The target is the transcriptional regulator ArsR from Acetobacteraceae.

Target sequence: MSAAARVRVFAHPHRLMILSRLLRGECTVGEIDAATGIGQPALSQQLAQLRRAETVRTRREARQIHYSLADAHVATCVRTIEVMFGGGRASAAAALVREGGLEPP

Starting minibinder sequence: PNIKVIIEKEDGDKVEVVSLTSGSVEVKIKKEGDEDYVDVEFYDKNGEFLAPQNQKLDVKKGETFTKKFEFLDELDEVSIIKIMLVKN

Predicted starting complex, target first:
Amino acid sequence: MSAAARVRVFAHPHRLMILSRLLRGECTVGEIDAATGIGQPALSQQLAQLRRAETVRTRREARQIHYSLADAHVATCVRTIEVMFGGGRASAAAALVREGGLEPP
Amino acid sequence: PNIKVIIEKEDGDKVEVVSLTSGSVEVKIKKEGDEDYVDVEFYDKNGEFLAPQNQKLDVKKGETFTKKFEFLDELDEVSIIKIMLVKN
């Protein structure tokens, strides 16, 4: 897969929502749906695309399939996107930075 | 269409494909056991797992019911659909 194709994976609002939720830990399909509100069949389509791009991995436990970020590299990319584009975690970090006298971005 | 449907069920249960399109599959189900979900797994032509779906099977034992699962064109090259009646 080309580097451009890997970057394109993140350029979709549903995929970003899924990846952002997975930063907080692994989830079943149902948990992702509850957190994102994407719905079926769209959610299954996005999860398949994320798996094909090797941005998520799956683990079976009982009858459930659990999704997680594929590796720390993907996690870093997702965190960076959240910081650059105003994700909620960045807002808390920015407030702490202002309290500590660090330069804002 | 080159979509292969694989059905896993207990003896006595009946699962029949009644409609199959490029973006959906419908199955008619008669359960005889305690199964309470229909699990579906989509695979590509190479047997690589794509995605799952499931639906709660809120039907009485012995009743016949139809379940529809949609898989839009963006799942590109869905070639195998595995359908399972499960208790969970």
């Amino acid at each position: 897969m080309s580097a451009a194709a890997r970057v394109r994976v993140f350029a979709h609002p549903h995929r970003l929502m899924i990846l952002s939720r997975l930063l907080r830990g692994e989830c079943t399909v149902g948990e992702i749906d509850a957190a994102t509100g994407i719905g079926q069949p769209a959610l299954s389509q996005q999860l398949a695309q994320l798996r094909r791009a090797e941005t998520v991995r799956t683990r079976r436990e009982a009858r459930q399939i659990h999704y997680s970020l594929a590796d720390a590299h993907v996690a870093t990319c997702v965190r960076t996107i959240e910081v650059m584009f105003g994700g909620g975690r960045a807002s808390a970090a920015a407030a702490l930075v202002r309290e500590g006298g660090l330069e804002p971005p | 269409p080159n979509i292969k449907v694989i059905i896993e069920k207990e003896d006595g249960d009946k699962v029949e494909v009644v409609s199959l399109t490029s973006g959906s599959v419908e199955v008619k189900i008669k359960k005889e056991g305690d199964e309470d979900y229909v699990d579906v797994e989509f695979y590509d032509k190479n047997g690589e797992f794509l995605a799952p779906q499931n639906q709660k099977l809120d039907v009485k034992k012995g009743e016949t019911f139809t379940k529809k699962f949609e898989f839009l064109d963006e799942l590109d090259e869905v070639s195998i659909i595995k359908i399972m009646l499960v208790k969970n």

All structures here are predicted, and every effect on binding is computed from them rather than measured.

## Candidate 1: E77D

E77D shortens an acidic side chain in a binder loop, and the candidate ranks lower than the starting design, our first reference. Neither has a reliable pose on the target, so there are no contacts to explain the difference.

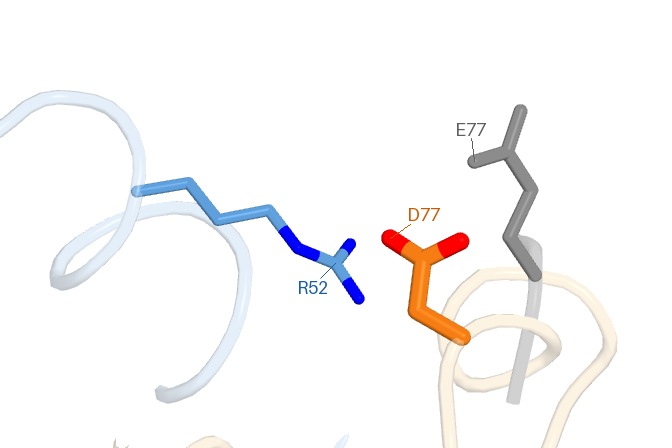
E77D near target R52, with the old side chain in gray, the new one in orange and target residues in blue. Only one of the repeated predictions is pictured each time, with dashes for its possible hydrogen bonds; a bond that most other predictions lack is treated as absent in the text.

## Candidate 2: D76E

Next door in the same loop, D76E is predicted to bind worse. The side chain gains a methylene and keeps its charge, and the binder's placement remains uncertain.

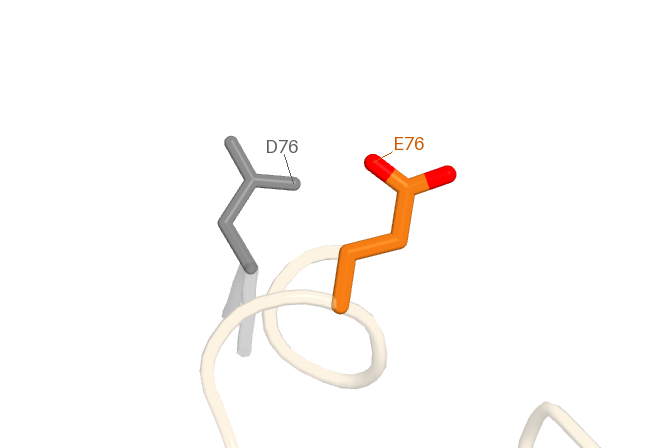
D76E, with the old binder laid onto the new pose and no target residue close enough to draw.

## Candidate 3: F49R

F49R, in another binder loop, is expected to reduce affinity. An aromatic ring gives way to a flexible, positively charged side chain, but without a dependable pose we cannot say what either one touches.

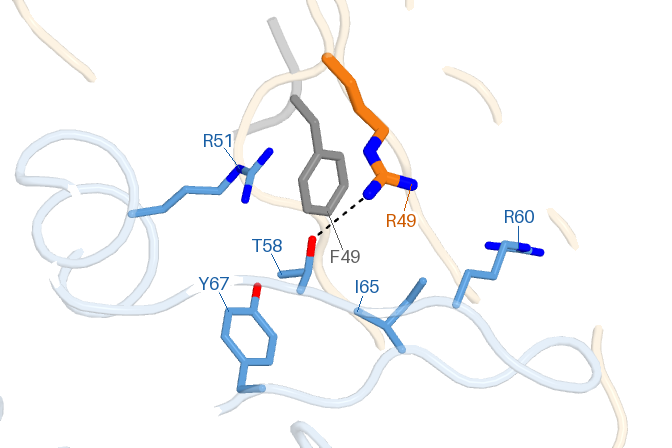
F49R with target R51, T58, R60, I65 and Y67.

## Candidate 4: A51I and E77S

Together, A51I and E77S rank lower. One adds branched bulk to the binder's fifth strand and the other removes a loop charge. No clear binding mode emerges, and their effects cannot be separated.

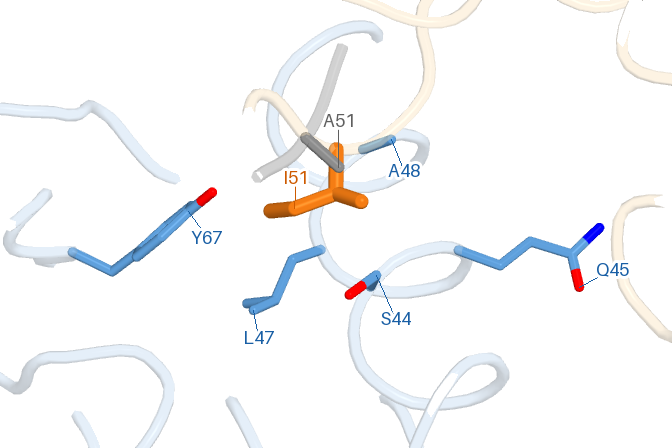
A51I with target S44, Q45, L47, A48 and Y67.

## Candidate 5: E41M

E41M is predicted to destabilize the complex. It trades an acid on the binder's fourth strand for a flexible hydrophobic side chain, and the docking stays unresolved.

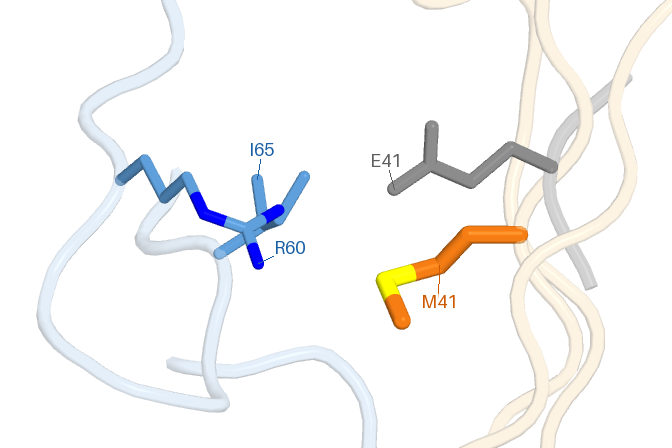
E41M with target R60 and I65.

## Candidate 6: E74R and M84W

With E74R and M84W, the binder is predicted to bind worse. Reversing a loop charge while placing a large ring on the seventh strand still yields no trustworthy pose. The starting design remains the reference.

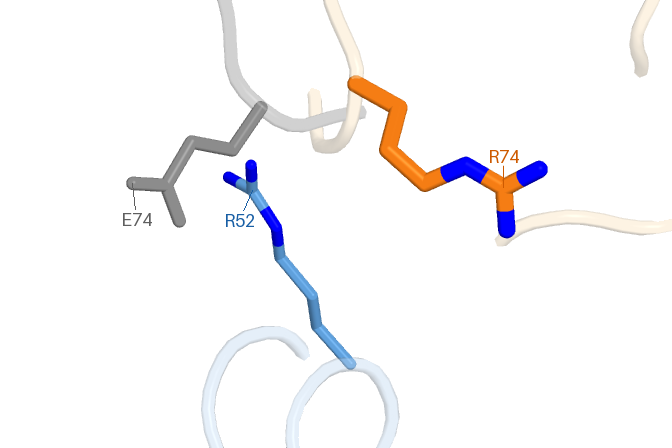
E74R near target R52, with the old binder laid onto the new pose.

## Candidate 7: E74Y

E74Y is predicted to stabilize the complex greatly. Where the glutamate left the binder without a settled position, there is now a well-defined one. Binder Y74 lies against S44, Q45 and A48 on a target helix, hydrogen bonds to S44, and makes a backbone hydrogen bond to target R52.

Tyrosine plausibly suits this patch because its flat ring can cover the small serine and alanine side chains while its hydroxyl offers a polar partner. This candidate becomes the reference.

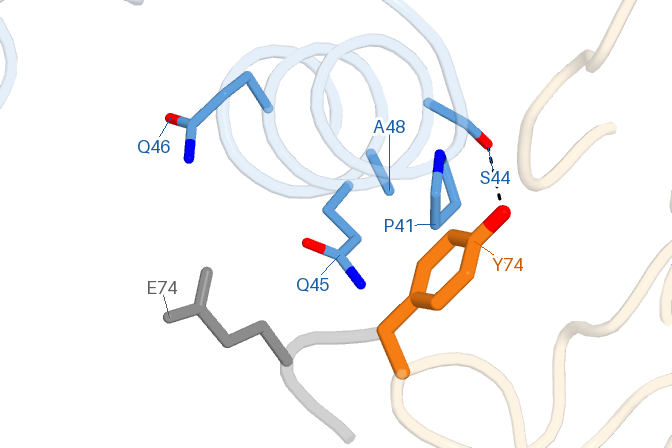
E74Y with target P41, S44, Q45, Q46 and A48.

## Candidate 8: N54Q

N54Q, on the binder's fifth strand, is expected to reduce affinity. The asparagine rests against target V29 and hydrogen bonds to target Q40, whereas the glutamine only grazes G30 and Q40. Other contacts also go, including the hydrogen bond from binder D39 to target Q64 and the packing of binder F49 on target Y67. In this setting, the longer amide seems to fit less well.

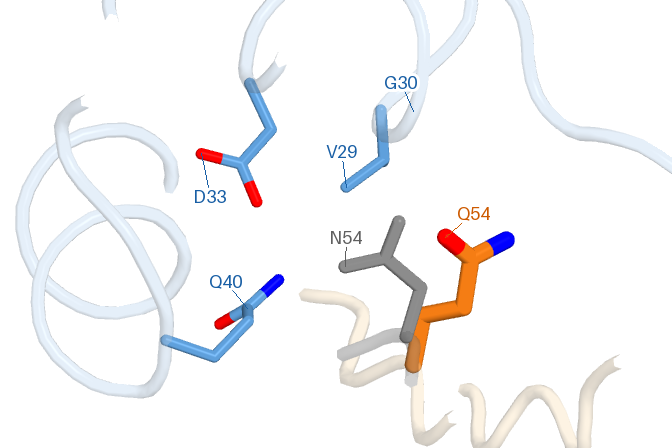
N54Q with target V29, G30, D33 and Q40.

## Candidate 9: Y74L

Y74L ranks far lower. The tyrosine's contacts with the target's S44, Q45, A48 and R52 give way to an uncertain pose for the whole binder. Leucine has neither a flat ring nor a hydroxyl, which suggests that hydrophobicity alone is not enough here.

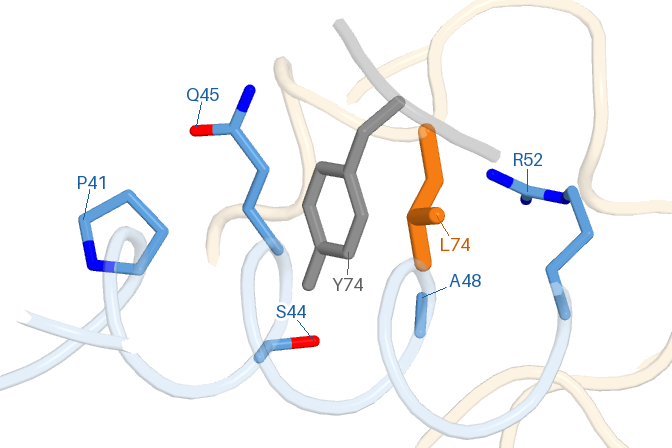
Y74L with target P41, S44, Q45, A48 and R52.

## Candidate 10: E10D

The loop mutation E10D is predicted to bind better. Binder E10 packs against target R63 and forms a salt bridge with it, while the shorter aspartate has no lasting target contact. Binder M84 also loses its packing on R63, but binder K9 gains a backbone hydrogen bond to that arginine.

One reading is that the shorter side chain lets the loop's backbone engage R63, and that this is worth more than a flexible salt bridge. E10D joins E74Y in the reference.

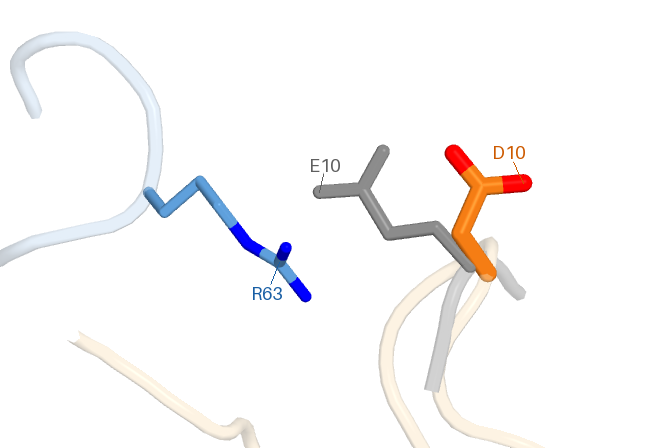
E10D with target R63.

## Candidate 11: E8L and N54I

Combining E8L and N54I is predicted to destabilize the complex. Leucine in the binder loop packs on target R63 as the glutamate did, but isoleucine cannot keep the asparagine's hydrogen bond to target Q40 and only brushes V29 and Q40.

Binder D10 and M84 gain contacts with R63, while the backbone bond from binder K9 and the packing of binder V86 on target Q64 disappear. Either mutation could be responsible.

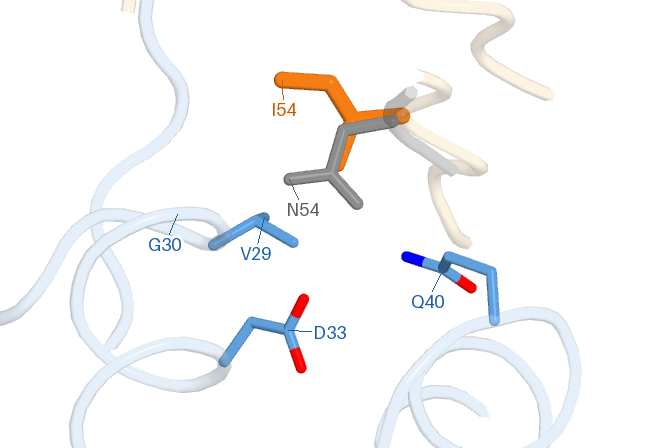
N54I with target V29, G30, D33 and Q40.

## Candidate 12: E8D and L75P

E8D with L75P is expected to reduce affinity sharply. Locally, both loop positions look improved. Binder D8 forms a salt bridge with target R63, where E8 only packed. Binder P75 sits against target A48, Q49 and R52, with a backbone hydrogen bond to R52, where the leucine made only glancing contact.

The cost may lie elsewhere: binder K9 and L50 lose their backbone bonds to target R63 and R51, and binder F49 leaves target Y67. Gains at the mutated sites can come with losses across the interface.

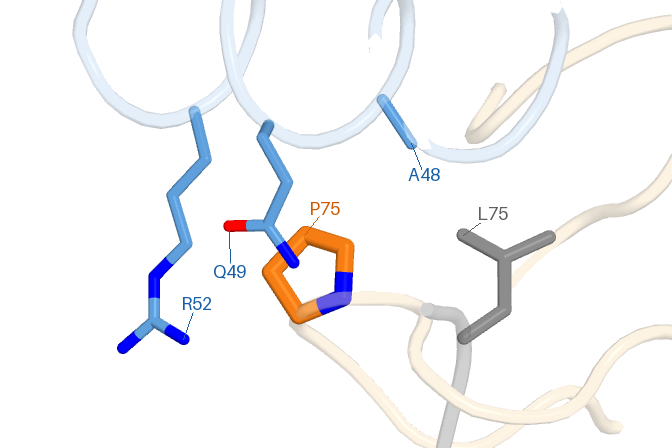
L75P with target A48, Q49 and R52, the old binder laid onto the new pose.

## Candidate 13: P52S and K82R

The candidate carrying P52S and K82R ranks much lower. On the binder's fifth strand, P52 nestles against target V29, L47 and Y67 and makes a backbone hydrogen bond to S44. Serine, perhaps too small for the site, hardly reaches the target's S44 and A48.

On the seventh strand, K82R leaves a positive charge beside target R60, so any repulsion persists. The link from binder K9 to target R63 breaks too. Neither mutation can be blamed alone.

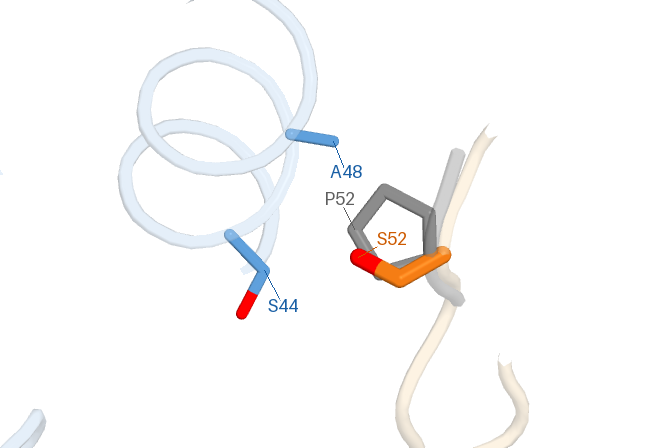
P52S with target S44 and A48, the old binder laid onto the new pose.

## Candidate 14: P1S

At the binder's N-terminus, P1S is predicted to bind far worse. The proline has no steady target contact, yet with serine the pose becomes unreliable. Contacts do not explain this, and it may mean that the predicted binding mode is fragile.

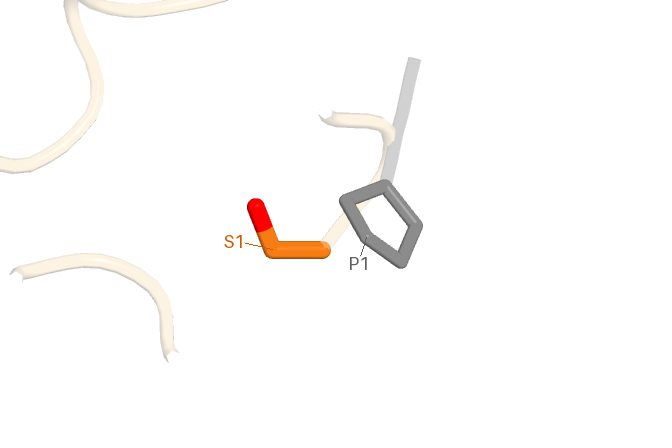
P1S, with no target residue close enough to draw.

## Candidate 15: Y74W

Y74W is predicted to destabilize the complex severely. The defined pose is lost, along with the tyrosine's packing and hydrogen bonds on the target helix. Tryptophan is aromatic but larger and has no hydroxyl. Taken with the leucine result, this suggests that the site depends on tyrosine's particular shape and polarity.

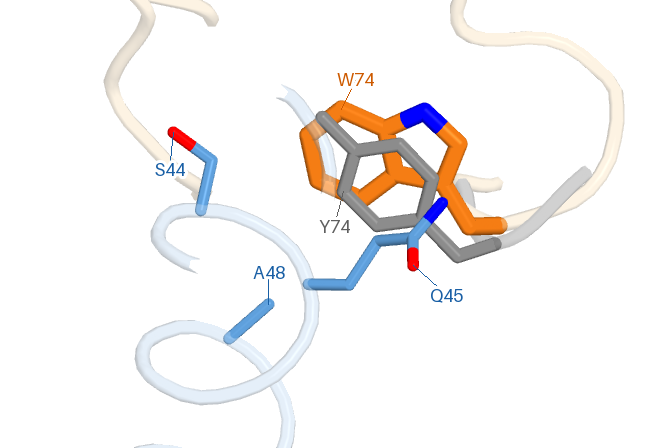
Y74W with target S44, Q45 and A48.

## Candidate 16: V86L and N88W

V86L and N88W, near the binder's C-terminus, are expected to reduce affinity greatly. In the reference, V86 packs on target Q64 and N88 hydrogen bonds to it. With both enlarged, the binder no longer docks convincingly. Crowding or the missing amide could be the cause, though neither mutation is tested separately.

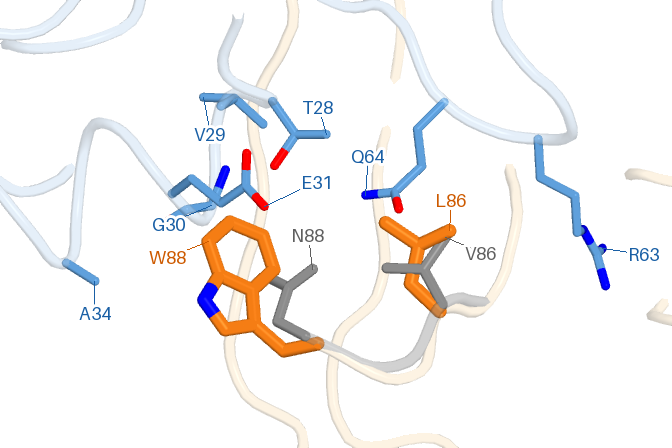
N88W and V86L laid onto the earlier design's pose, with target residues including V29, G30, R63 and Q64.

## Candidate 17: P52E and N54Q

P52E together with N54Q is expected to enhance affinity. Binder E52 keeps the proline's packing on target V29 and Y67 and its backbone bond to S44, trades L47 for I65, and adds a hydrogen bond to Y67. Glutamate's methylenes can lie along a hydrophobic surface while its carboxylate reaches a hydroxyl.

Binder Q54 packs on target V29, as the asparagine did, but hydrogen bonds to Q64 instead of Q40. Binder F49 and M84 gain packing on target R51 and R63, respectively. Meanwhile, binder L50 loses its backbone bond to target R51, and binder E77 its salt bridge with target R52.

N54Q ranked lower by itself on an earlier reference, so its effect may depend on its surroundings. P52E is not tested alone, so the credit goes to the pair, and both enter the reference.

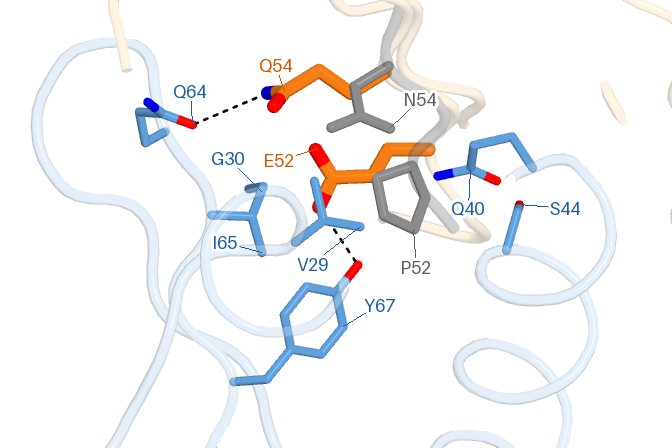
P52E and N54Q with target V29, G30, Q40, S44, Q64, I65 and Y67.

## Candidate 18: D73L

D73L ranks lower. Both side chains at this binder loop position merely skim target Q45, so the local contacts explain little. Further away, binder E8, K9 and D11 lose their hold on target R63. New contacts, including a salt bridge from binder D10 to R63, apparently do not compensate.

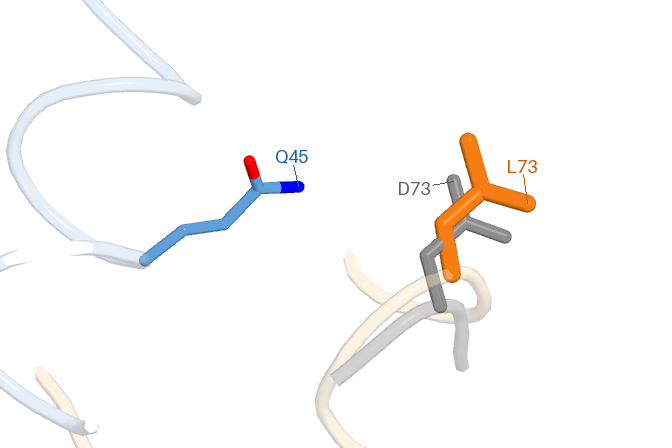
D73L with target Q45.

## Candidate 19: Y43F and F49Y

With Y43F and F49Y, the binder is predicted to bind much worse. Removing the hydroxyl from Y43, on its fourth strand, eliminates a hydrogen bond to target R60. Adding one to binder F49 creates a hydrogen bond to target Y67 and preserves most of the ring's packing, though not with T58.

Binder E52, however, loses its own bond to Y67 and its packing on target I65, and binder K9 lets go of target R63. Y49 may compete with E52 for the same partner, but the two mutations' effects cannot be separated.

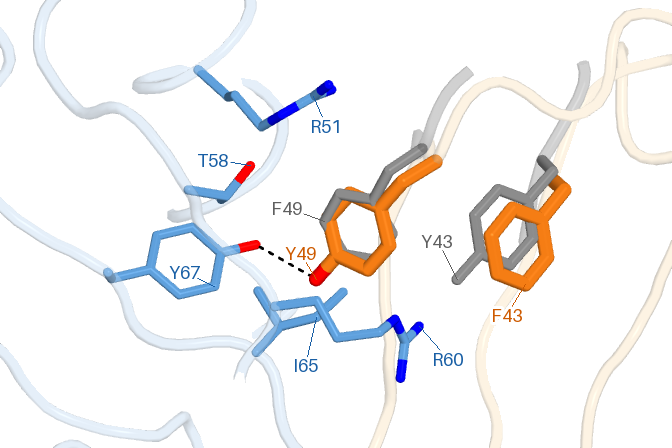
F49Y and Y43F with target R51, T58, R60, I65 and Y67.

## What the predictions favor

The best design is candidate 17, carrying E10D, P52E, N54Q and E74Y. It has a confident modelled interface and is predicted to bind far better than the start.

Final sequence: PNIKVIIEKDDGDKVEVVSLTSGSVEVKIKKEGDEDYVDVEFYDKNGEFLAEQQQKLDVKKGETFTKKFEFLDYLDEVSIIKIMLVKN

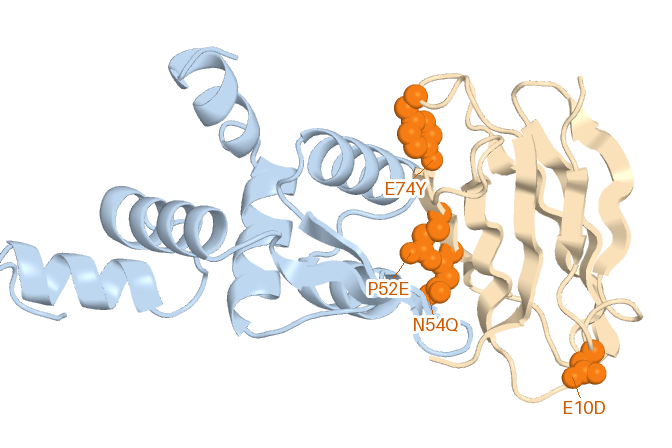
The final complex, with the target in pale blue, the binder in pale orange and side chains that differ from the start as orange spheres.

Most clearly, the predictions favor tyrosine at binder position 74, covering the target's S44, Q45 and A48. They also favor side chains that can pack around target V29, I65 and Y67: phenylalanine at binder position 49, and the E52 and Q54 pair, whose polar tips bond to target Y67 and Q64.

The target's arginines draw acids and hydrogen bond partners. Target R60 pairs with binder E41 and Y43, although binder K82 leaves a like charge nearby. Target R63 takes a salt bridge from binder D11, backbone bonds from K9 and L85, and packing from E8, M84 and V86. At binder position 10, the shorter aspartate is preferred.

The predictions argue against replacing binder Y74 with leucine or tryptophan, enlarging V86 and N88 together, or swapping the rings at positions 43 and 49. They also suggest avoiding changes that gain a local contact but cost the backbone bond between binder K9 and target R63, which several lower-ranking candidates lose.